User: The target is a DUF6968 domain-containing protein from Sphingomonadaceae: MAGTGALPFVERVFEFDGGTLPVRFHTPVLQPGGEFRCYYCIEWPHGAKWKHACGLDGLQALILAMRSVHTLLIAHDLYSAGLLTWCDSADLDLPPAWPPYEPPSSD

The starting binder is a nanobody: QVQLVESGGGLVQAGGSLRLSCAASGRTISTFSMGWFRQAPGKEREFVAAINWDSTFTYYADSVKGRFTISRDNAKNTVYLQMNSLKPEDTAVYYCAARERAFYSRDDNRYDYWGQGTQVTVSS

A model of the two together, with the target as the first chain:
């Protein structure tokens, strides 16, 4: 079920294990139950994985999908191995994967 | 225009240790990621170890994990490979490589500069 939302979407292409890892987010769509679903695809070399996030509106569904992607990527063995980056950095520049926390002192 | 020169190779008995050094010149390597590769006669060159620009990440081939340690000293513009518990299978020419990226790759065609290699021979 590729692209249940056939509307325009956004993507980020990560550097991954000597190649690339495309991640695509599809336009959030209203479901019969009243929630919005944002489908996304992580194109792992061994096979693309489709998932979705749900939100009270399209924006929340999209933000939660990005947080889910962030969580999945930093949990991957190749991330801790230094083989999964974006713009040559371990900072993947996605919304936080965890609940909000108290930032450490800047000193 | 980075030149890399490996040193520290030689003959050692199985179970012994060697430390390889890779001295860089021409430019500082402080923003580069660095790797070690090796090639035995008749075999393809294989990844050994890598370290990113600020030493916060390192990665090792399965065959050397726990025995080899990569490190860098940016003040000396030098990268090291400490090789412990050497085995005859470690016999190879060892190459230092530099990548003009903060993060390394396991793929040797992603590296921009290469040293000439240093021979490591491990006798049984």
């Amino acid at each position: 079920m590729a692209g249940t939302g056939a509307l325009p979407f956004v993507e980020r292409v990560f550097e991954f294990d000597g190649g690339t890892l495309p991640v695509r987010f599809h336009t959030p769509v209203l479901q019969p139950g009243g929630e919005f679903r944002c489908y996304y695809c992580i194109e792992w070399p061994h096979g693309a994985k489709w998932k979705h996030a749900c939100g009270l509106d399209g924006l929340q569904a999209l933000i939660l999908a990005m947080r889910s992607v962030h969580t999945l990527l930093i949990a991957h063995d190749l991330y801790s191995a230094g083989l999964l980056t974006w713009c040559d950095s371990a900072d993947l520049d996605l919304p936080p994967a965890w609940p909000p926390y108290e930032p450490p002192s800047s000193d | 225009q980075v030149q890399l020169v490996e040193s520290g190779g030689g003959l050692v008995q199985a179970g012994g240790s060697l430390r390889l050094s890779c001295a860089a010149s021409g430019r500082t390597i402080s923003t580069f990621s660095m790797g070690w590769f090796r090639q035995a006669p008749g075999k393809e060159r294989e990844f050994v170890a890598a370290i990113n620009w600020d030493s916060t990440f390192t990665y090792y081939a399965d065959s050397v994990k726990g025995r080899f340690t990569i490190s860098r000293d940016n003040a000396k513009n030098t990268v090291y490979l400490q090789m412990n518990s050497l085995k005859p299978e470690d016999t190879a020419v060892y190459y230092c490589a530099a990548r003009e990226r903060a993060f390394y790759s396991r793929d040797d065609n992603r590296y921009d500069y290469w040293g000439q290699g240093t021979q490591v021979t491990v006798s049984s």

Where do they meet?

Reply: The site spans the target's strand and loop residues E15, D17, G18 and G19, a helical stretch from L78 to A81, and loop residues between G82 and A90. Numbering is sequential along each chain, with no antibody scheme. All structures and binding changes here are computed, not measured.

In the binder's CDR2, F57 rests on target S80, G82 and A90, and Y59 on A81 and L83. In CDR3, R101, A102 and F103 gather at target D88, Y104 lies over G82 and L83, R106 pairs with D17, and R110 reaches G18.

User: What does R106->G + R110->I do to the binder?

Reply: It is predicted to impair binding severely. R106 forms a salt bridge with target D17 and leans on L83, while R110 hydrogen-bonds to the G18 backbone. Neither new side chain can supply those polar contacts, and the mutant has no reliable pose.

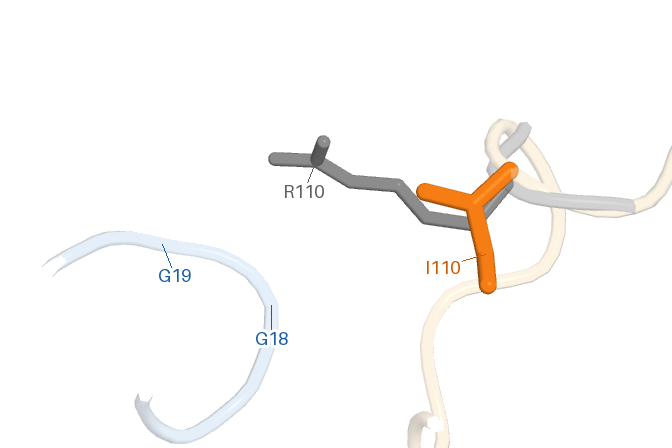
R110->I near target G18 and G19, overlaid on the starting pose, with the old side chain gray, the new one orange and target residues blue. Dashes in these pictures mark polar contacts in a single prediction; some don't hold up in repeat predictions, and the text doesn't count them.

User: And F57->Y + R110->K?

Reply: This pair is predicted to be very damaging. Tyrosine keeps the ring that meets target S80, G82 and A90, and lysine keeps the charge near G18, yet no dependable pose emerges. The old contacts do not explain so large a loss.

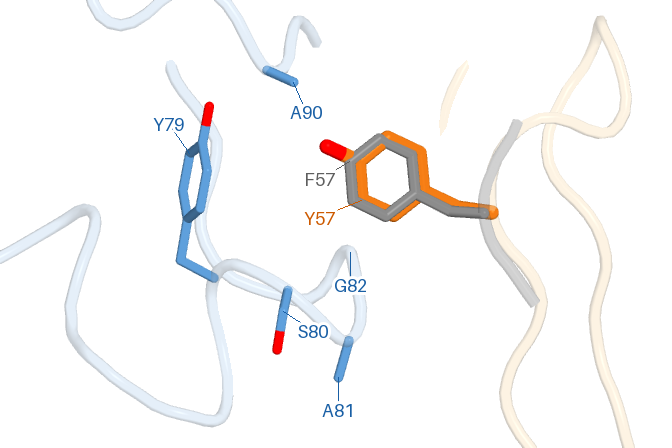
F57->Y beside target S80, G82 and A90.

User: What about W53->S + F57->Y?

Reply: That is predicted to improve binding, and it becomes the current lead. Y57 covers target S80, G82 and A90 just as phenylalanine does, and neither W53 nor S53 has a stable target contact. Removing the bulky tryptophan might help CDR2 settle, but the contacts show no cause.

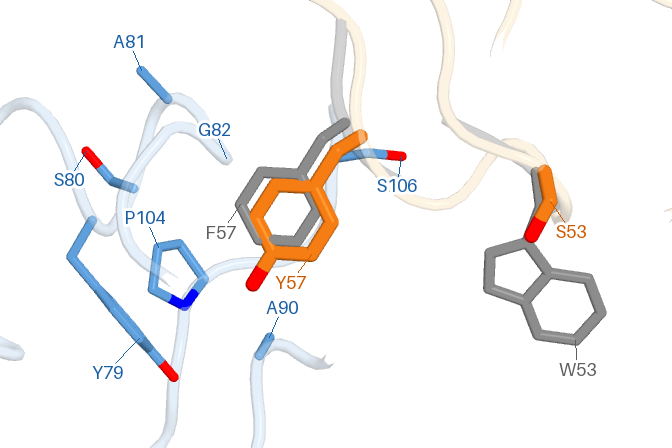
F57->Y + W53->S with target S80, G82 and A90.

User: How does T56->E + Y57->F + F103->H fare?

Reply: It is predicted to be highly damaging. F103 spreads over target G82, T85, D88, S89 and A90, and histidine is a smaller, more polar cover for that patch. E56 also adds charge where threonine makes no lasting contact. With the pose uncertain, blame cannot be divided among the three.

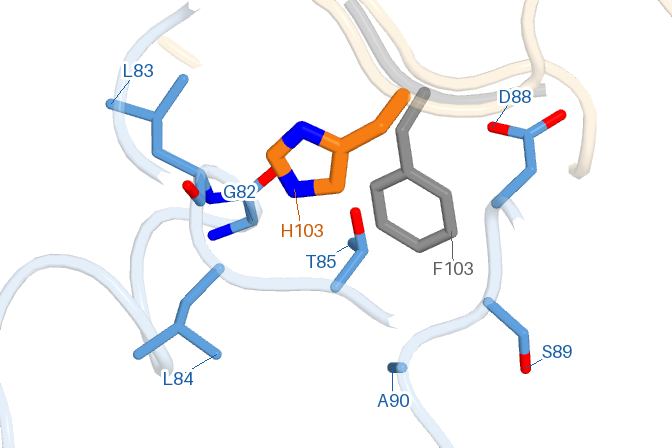
F103->H, overlaid on the lead's pose, near target G82, T85 and D88.

User: What happens with Y104->F + R106->T?

Reply: The mutant is predicted to impair binding sharply. It gives up the hydrogen bond from Y104 to the target's A81 backbone and the salt bridge from R106 to D17. No trustworthy pose shows whether anything takes their place.

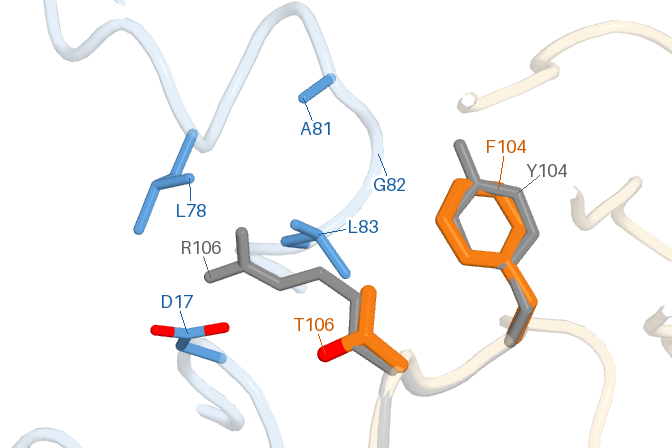
Y104->F + R106->T, overlaid on the lead's pose, near target D17, A81 and L83.

User: And T56->V + Y57->F?

Reply: These replacements are predicted to be very damaging, leaving the pose unresolved. Each removes a hydroxyl from CDR2. Yet T56 has no steady hold on the target, and phenylalanine at 57 packs normally in the starting binder, so the contacts offer little explanation.

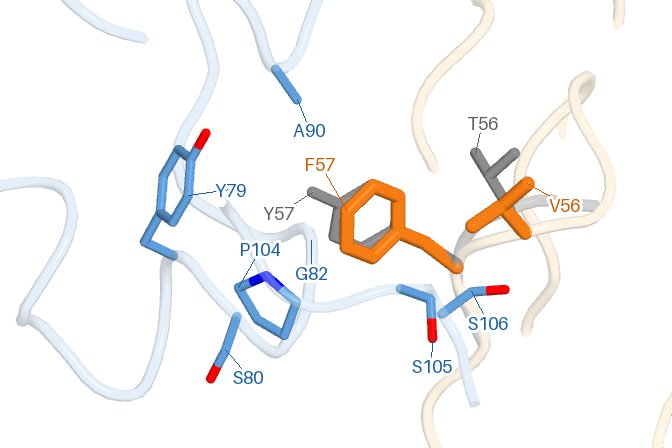
Y57->F + T56->V, overlaid on the lead's pose, near target S80, G82 and A90.

User: What does R101->F + R106->K do?

Reply: It is predicted to impair binding greatly. R101 lies against target D88, an acidic neighbor probably ill suited to phenylalanine. Lysine could in principle keep the salt bridge from 106 to D17, but there is no reliable pose to confirm it.

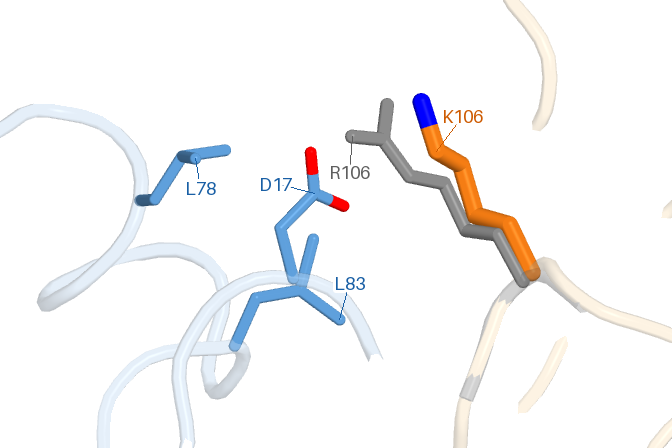
R106->K, overlaid on the lead's pose, near target D17 and L83.

User: How about Y57->G + R106->L?

Reply: This is predicted to be severely damaging, with no convincing pose. Glycine removes the ring covering target S80, G82 and A90. Leucine might still touch L83, but it offers D17 no polar partner, so both sides of the site plausibly suffer.

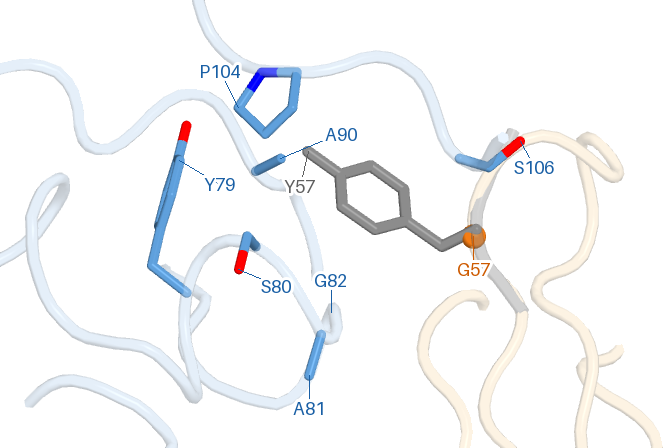
Y57->G, overlaid on the lead's pose, near target S80, G82 and A90.

User: And Y57->F + Y104->L?

Reply: The pair is predicted to impair binding heavily, and its placement is uncertain. Position 57 stays aromatic, while 104 loses its bond to target A81 and its ring over G82 and L83. Glycine leaves backbone exposed, which a flat ring may cover better than branched leucine.

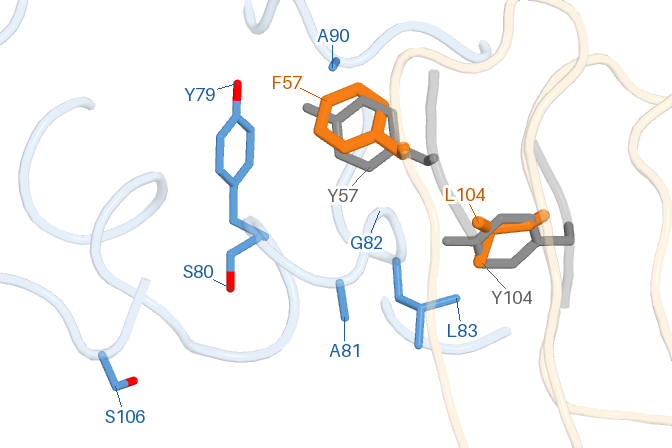
Y57->F + Y104->L with target A81, G82 and L83.

User: What about Y104->F + R106->T + D107->K?

Reply: This mutant is predicted to be advantageous and becomes the current lead. F104 loses the bond to target A81 but stays on G82 and L83. T106 trades the salt bridge for backbone and side-chain hydrogen bonds to D17, and still touches L83. Binder S105 gains a bond to the D17 backbone, R99 a salt bridge with E15, and Y57 contact with A81.

The same mutant without D107->K fares very poorly, so that replacement makes the difference in this setting. K107 only grazes D17, so I infer that reversing the charge helps the loop approach this acidic edge.

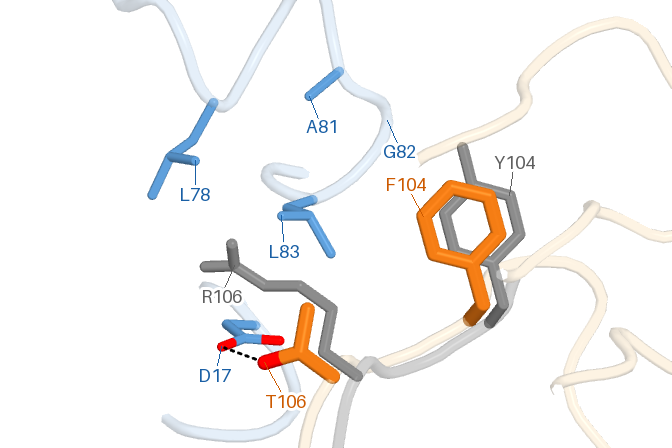
Y104->F + R106->T with target D17, A81, G82 and L83.

User: What does R101->L + F103->S do?

Reply: It is predicted to be very damaging. In the current lead, R101 forms salt bridges with target E15 and D88, which leucine cannot do. Serine is much too small to span the G82 to A90 patch under F103. No credible pose remains.

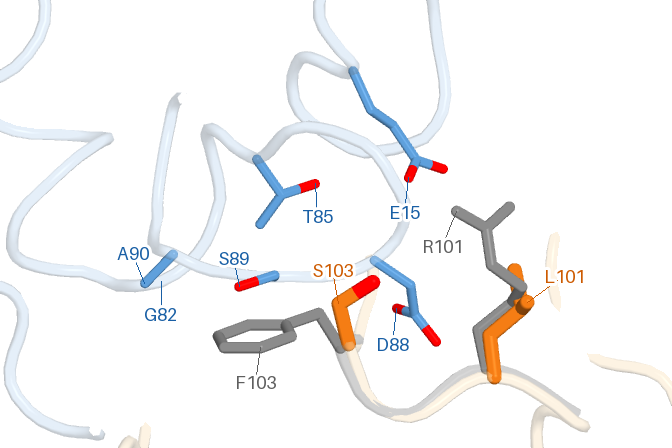
F103->S + R101->L, overlaid on the lead's pose, near target E15, T85 and D88.

User: And F103->L + F104->I?

Reply: Together they are predicted to impair binding drastically, with no settled pose. Both side chains remain hydrophobic, but neither is a flat ring. This suggests that shape matters over target G82 and its neighbors, at one position or both.

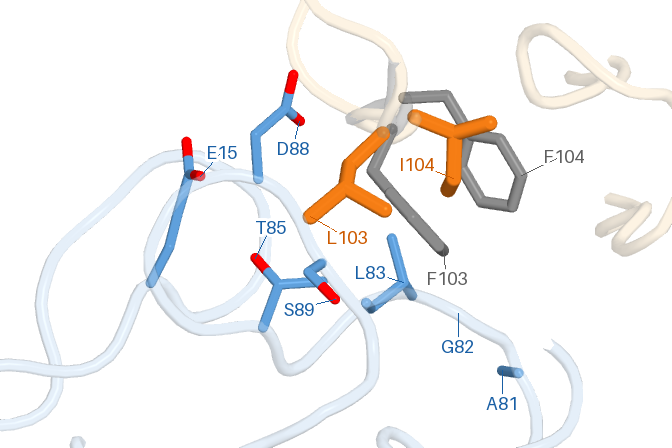
F103->L + F104->I, overlaid on the lead's pose, near target G82, L83 and T85.

User: How does A102->K + R110->K fare?

Reply: It is predicted to improve binding and is carried forward as the current lead. K102 keeps its backbone hydrogen bond to target D88 and adds packing against that residue, where a positive charge may also help. K110 bonds to and rests on G18 as arginine does. The visible gain is at 102, though neither replacement is tested alone. R110->K also appears in an earlier poor mutant, so its context seems to matter.

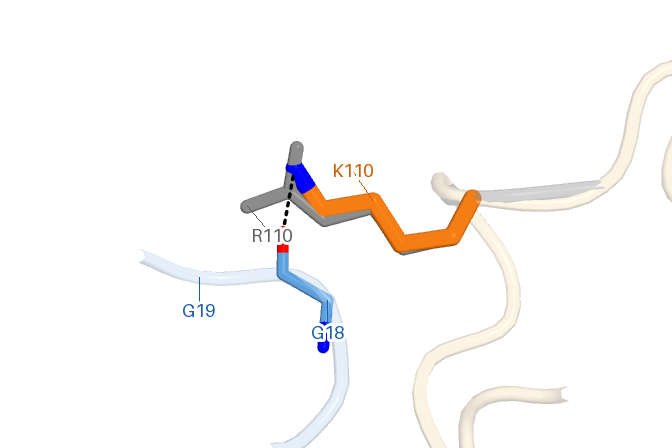
R110->K beside target G18 and G19.

User: What about K102->R + F103->N + K110->T?

Reply: That combination is predicted to be highly damaging, and the pose becomes unreliable. Arginine preserves the charge beside target D88, but asparagine lacks the broad face of F103, and threonine is probably too short to reach the G18 backbone.

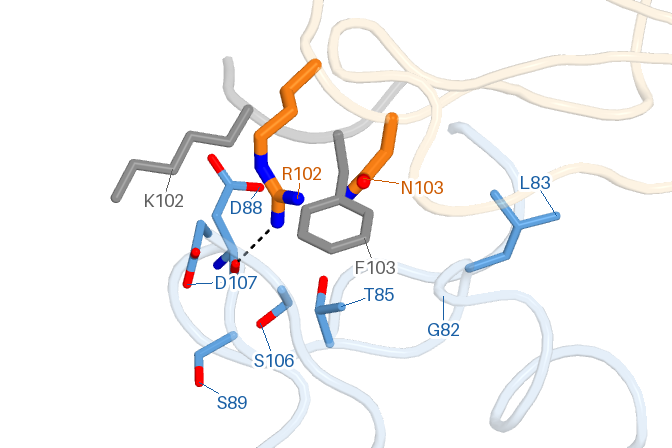
F103->N + K102->R with target G82, T85 and D88.

User: And R99->S + T106->R?

Reply: The mutant is predicted to impair binding severely and cannot be placed with confidence. Serine forfeits the salt bridge to target E15. Arginine at 106 pairs with D17 in earlier leads, but here it might disrupt the close hydrogen bonding that threonine provides.

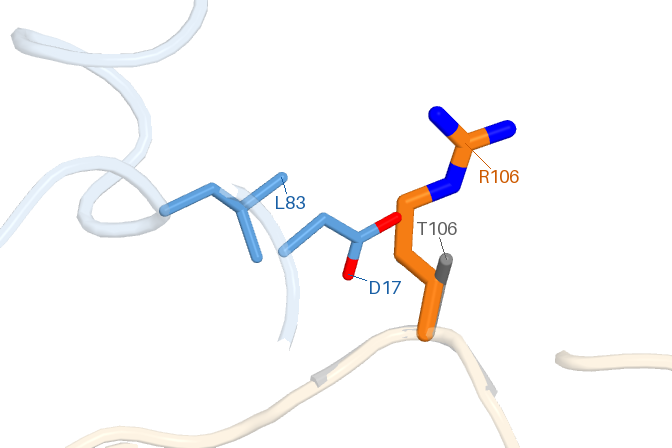
T106->R, overlaid on the lead's pose, near target D17 and L83.

User: What happens with F103->I + S105->Y + T106->Q?

Reply: It is predicted to be very damaging. The F103 ring goes, and the two small residues that hydrogen-bond to target D17 both grow larger. Lost packing or crowding could be responsible, but no firm pose distinguishes them.

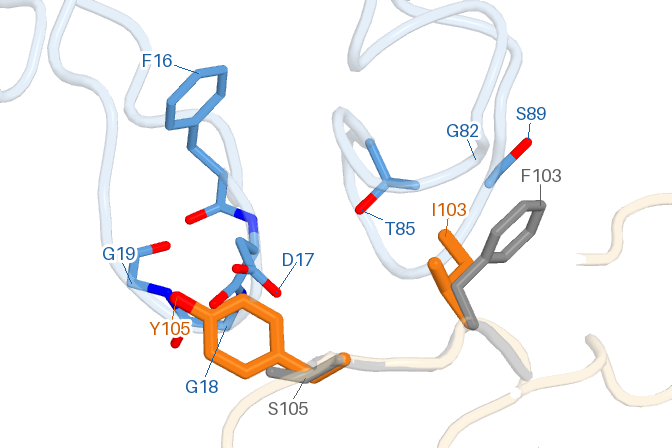
F103->I + S105->Y, overlaid on the lead's pose, near target D17, G18 and T85.

User: How about R99->N + F104->L + K110->N?

Reply: These are predicted to impair binding greatly, again without a dependable pose. Asparagine at 99 cannot form a salt bridge with target E15, and at 110 it may fall short of G18. Leucine also removes the ring over G82 and L83.

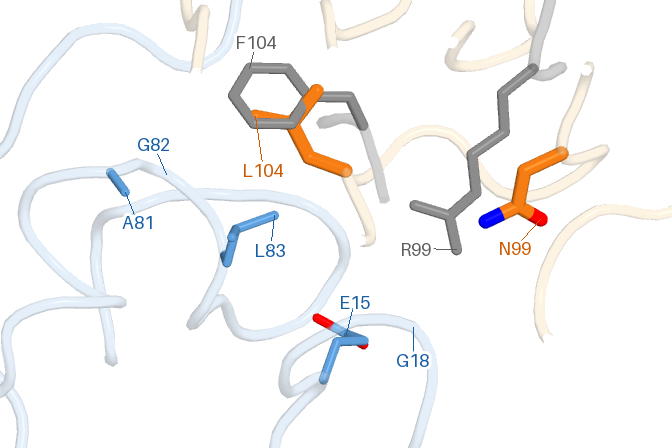
F104->L + R99->N with target E15, G82 and L83.

User: And T58->I + S105->Y?

Reply: The pair is predicted to be strongly damaging. Y105 lies against target D17 and G18 but loses serine's hydrogen bonds to D17, while I58 loses a faint contact with A81. Binder K107 gains a salt bridge with D17, yet R99 lets go of E15 and F104 of G82. The bulky tyrosine probably displaces CDR3, though I58 may contribute.

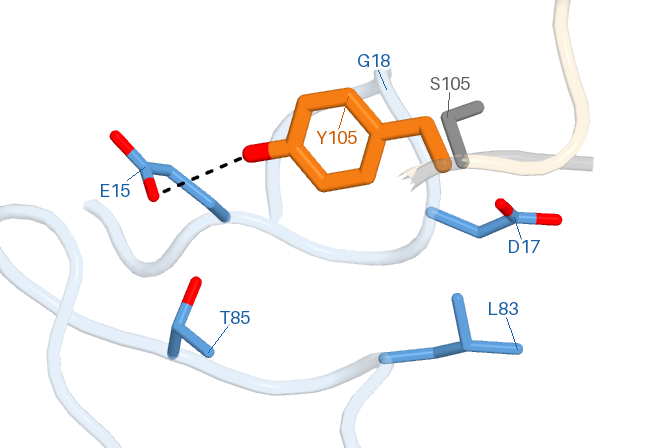
S105->Y with target E15, D17 and G18.

User: What does K102->S + F104->Y do?

Reply: It is predicted to impair binding, though less than the other unfavorable mutants. S102 keeps the backbone bond to target D88 and swaps packing for a side-chain hydrogen bond, and Y104 regains its bond to A81. However, binder Y57 loses contact with A81, and R99 its salt bridge with E15. The added hydrogen bonds apparently do not compensate.

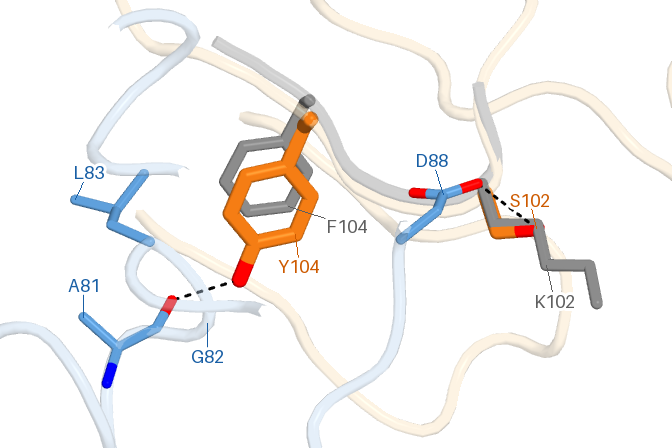
F104->Y + K102->S with target A81, L83 and D88.

User: Which design comes out best?

Reply: The best carries W53->S + F57->Y + A102->K + Y104->F + R106->T + D107->K + R110->K. It is predicted to bind far better than the starting nanobody, with moderate confidence in the modelled interface.

Its sequence is: QVQLVESGGGLVQAGGSLRLSCAASGRTISTFSMGWFRQAPGKEREFVAAINSDSTYTYYADSVKGRFTISRDNAKNTVYLQMNSLKPEDTAVYYCAARERKFFSTKDNKYDYWGQGTQVTVSS

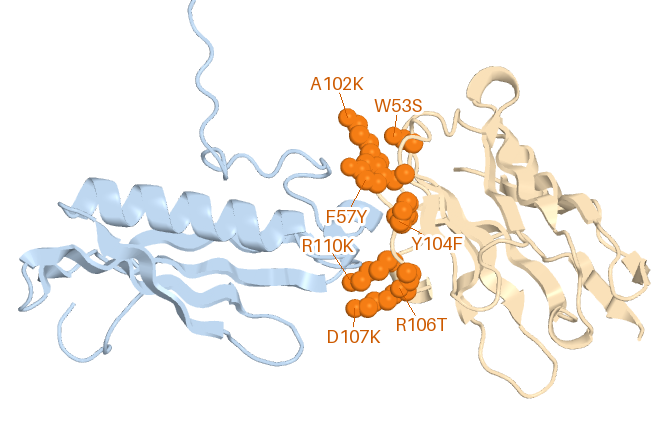
The whole final complex, with the target pale blue, the binder pale orange and side chains that differ from the start as orange spheres.

User: What does this target want from a binder?

Reply: The predictions favor aromatic rings over the target's S80 to A90 surface, supplied by binder Y57, Y59, F103 and F104. Around them they favor long, positive side chains: R99 and R101 toward E15, R101 and K102 at D88, and lysine or arginine at 110 reaching the G18 backbone. At target D17, they favor small hydroxyl-bearing residues, S105 and T106, with lysine rather than aspartate next door at 107.

They disfavor replacing the rings at 57, 103 and 104 with small, polar or branched residues, adding bulk at 105, and removing the charges at 99, 101 or 110. Every mutant combines replacements, and most poor ones lack a reliable pose, so these preferences are better supported as a pattern than at any single position.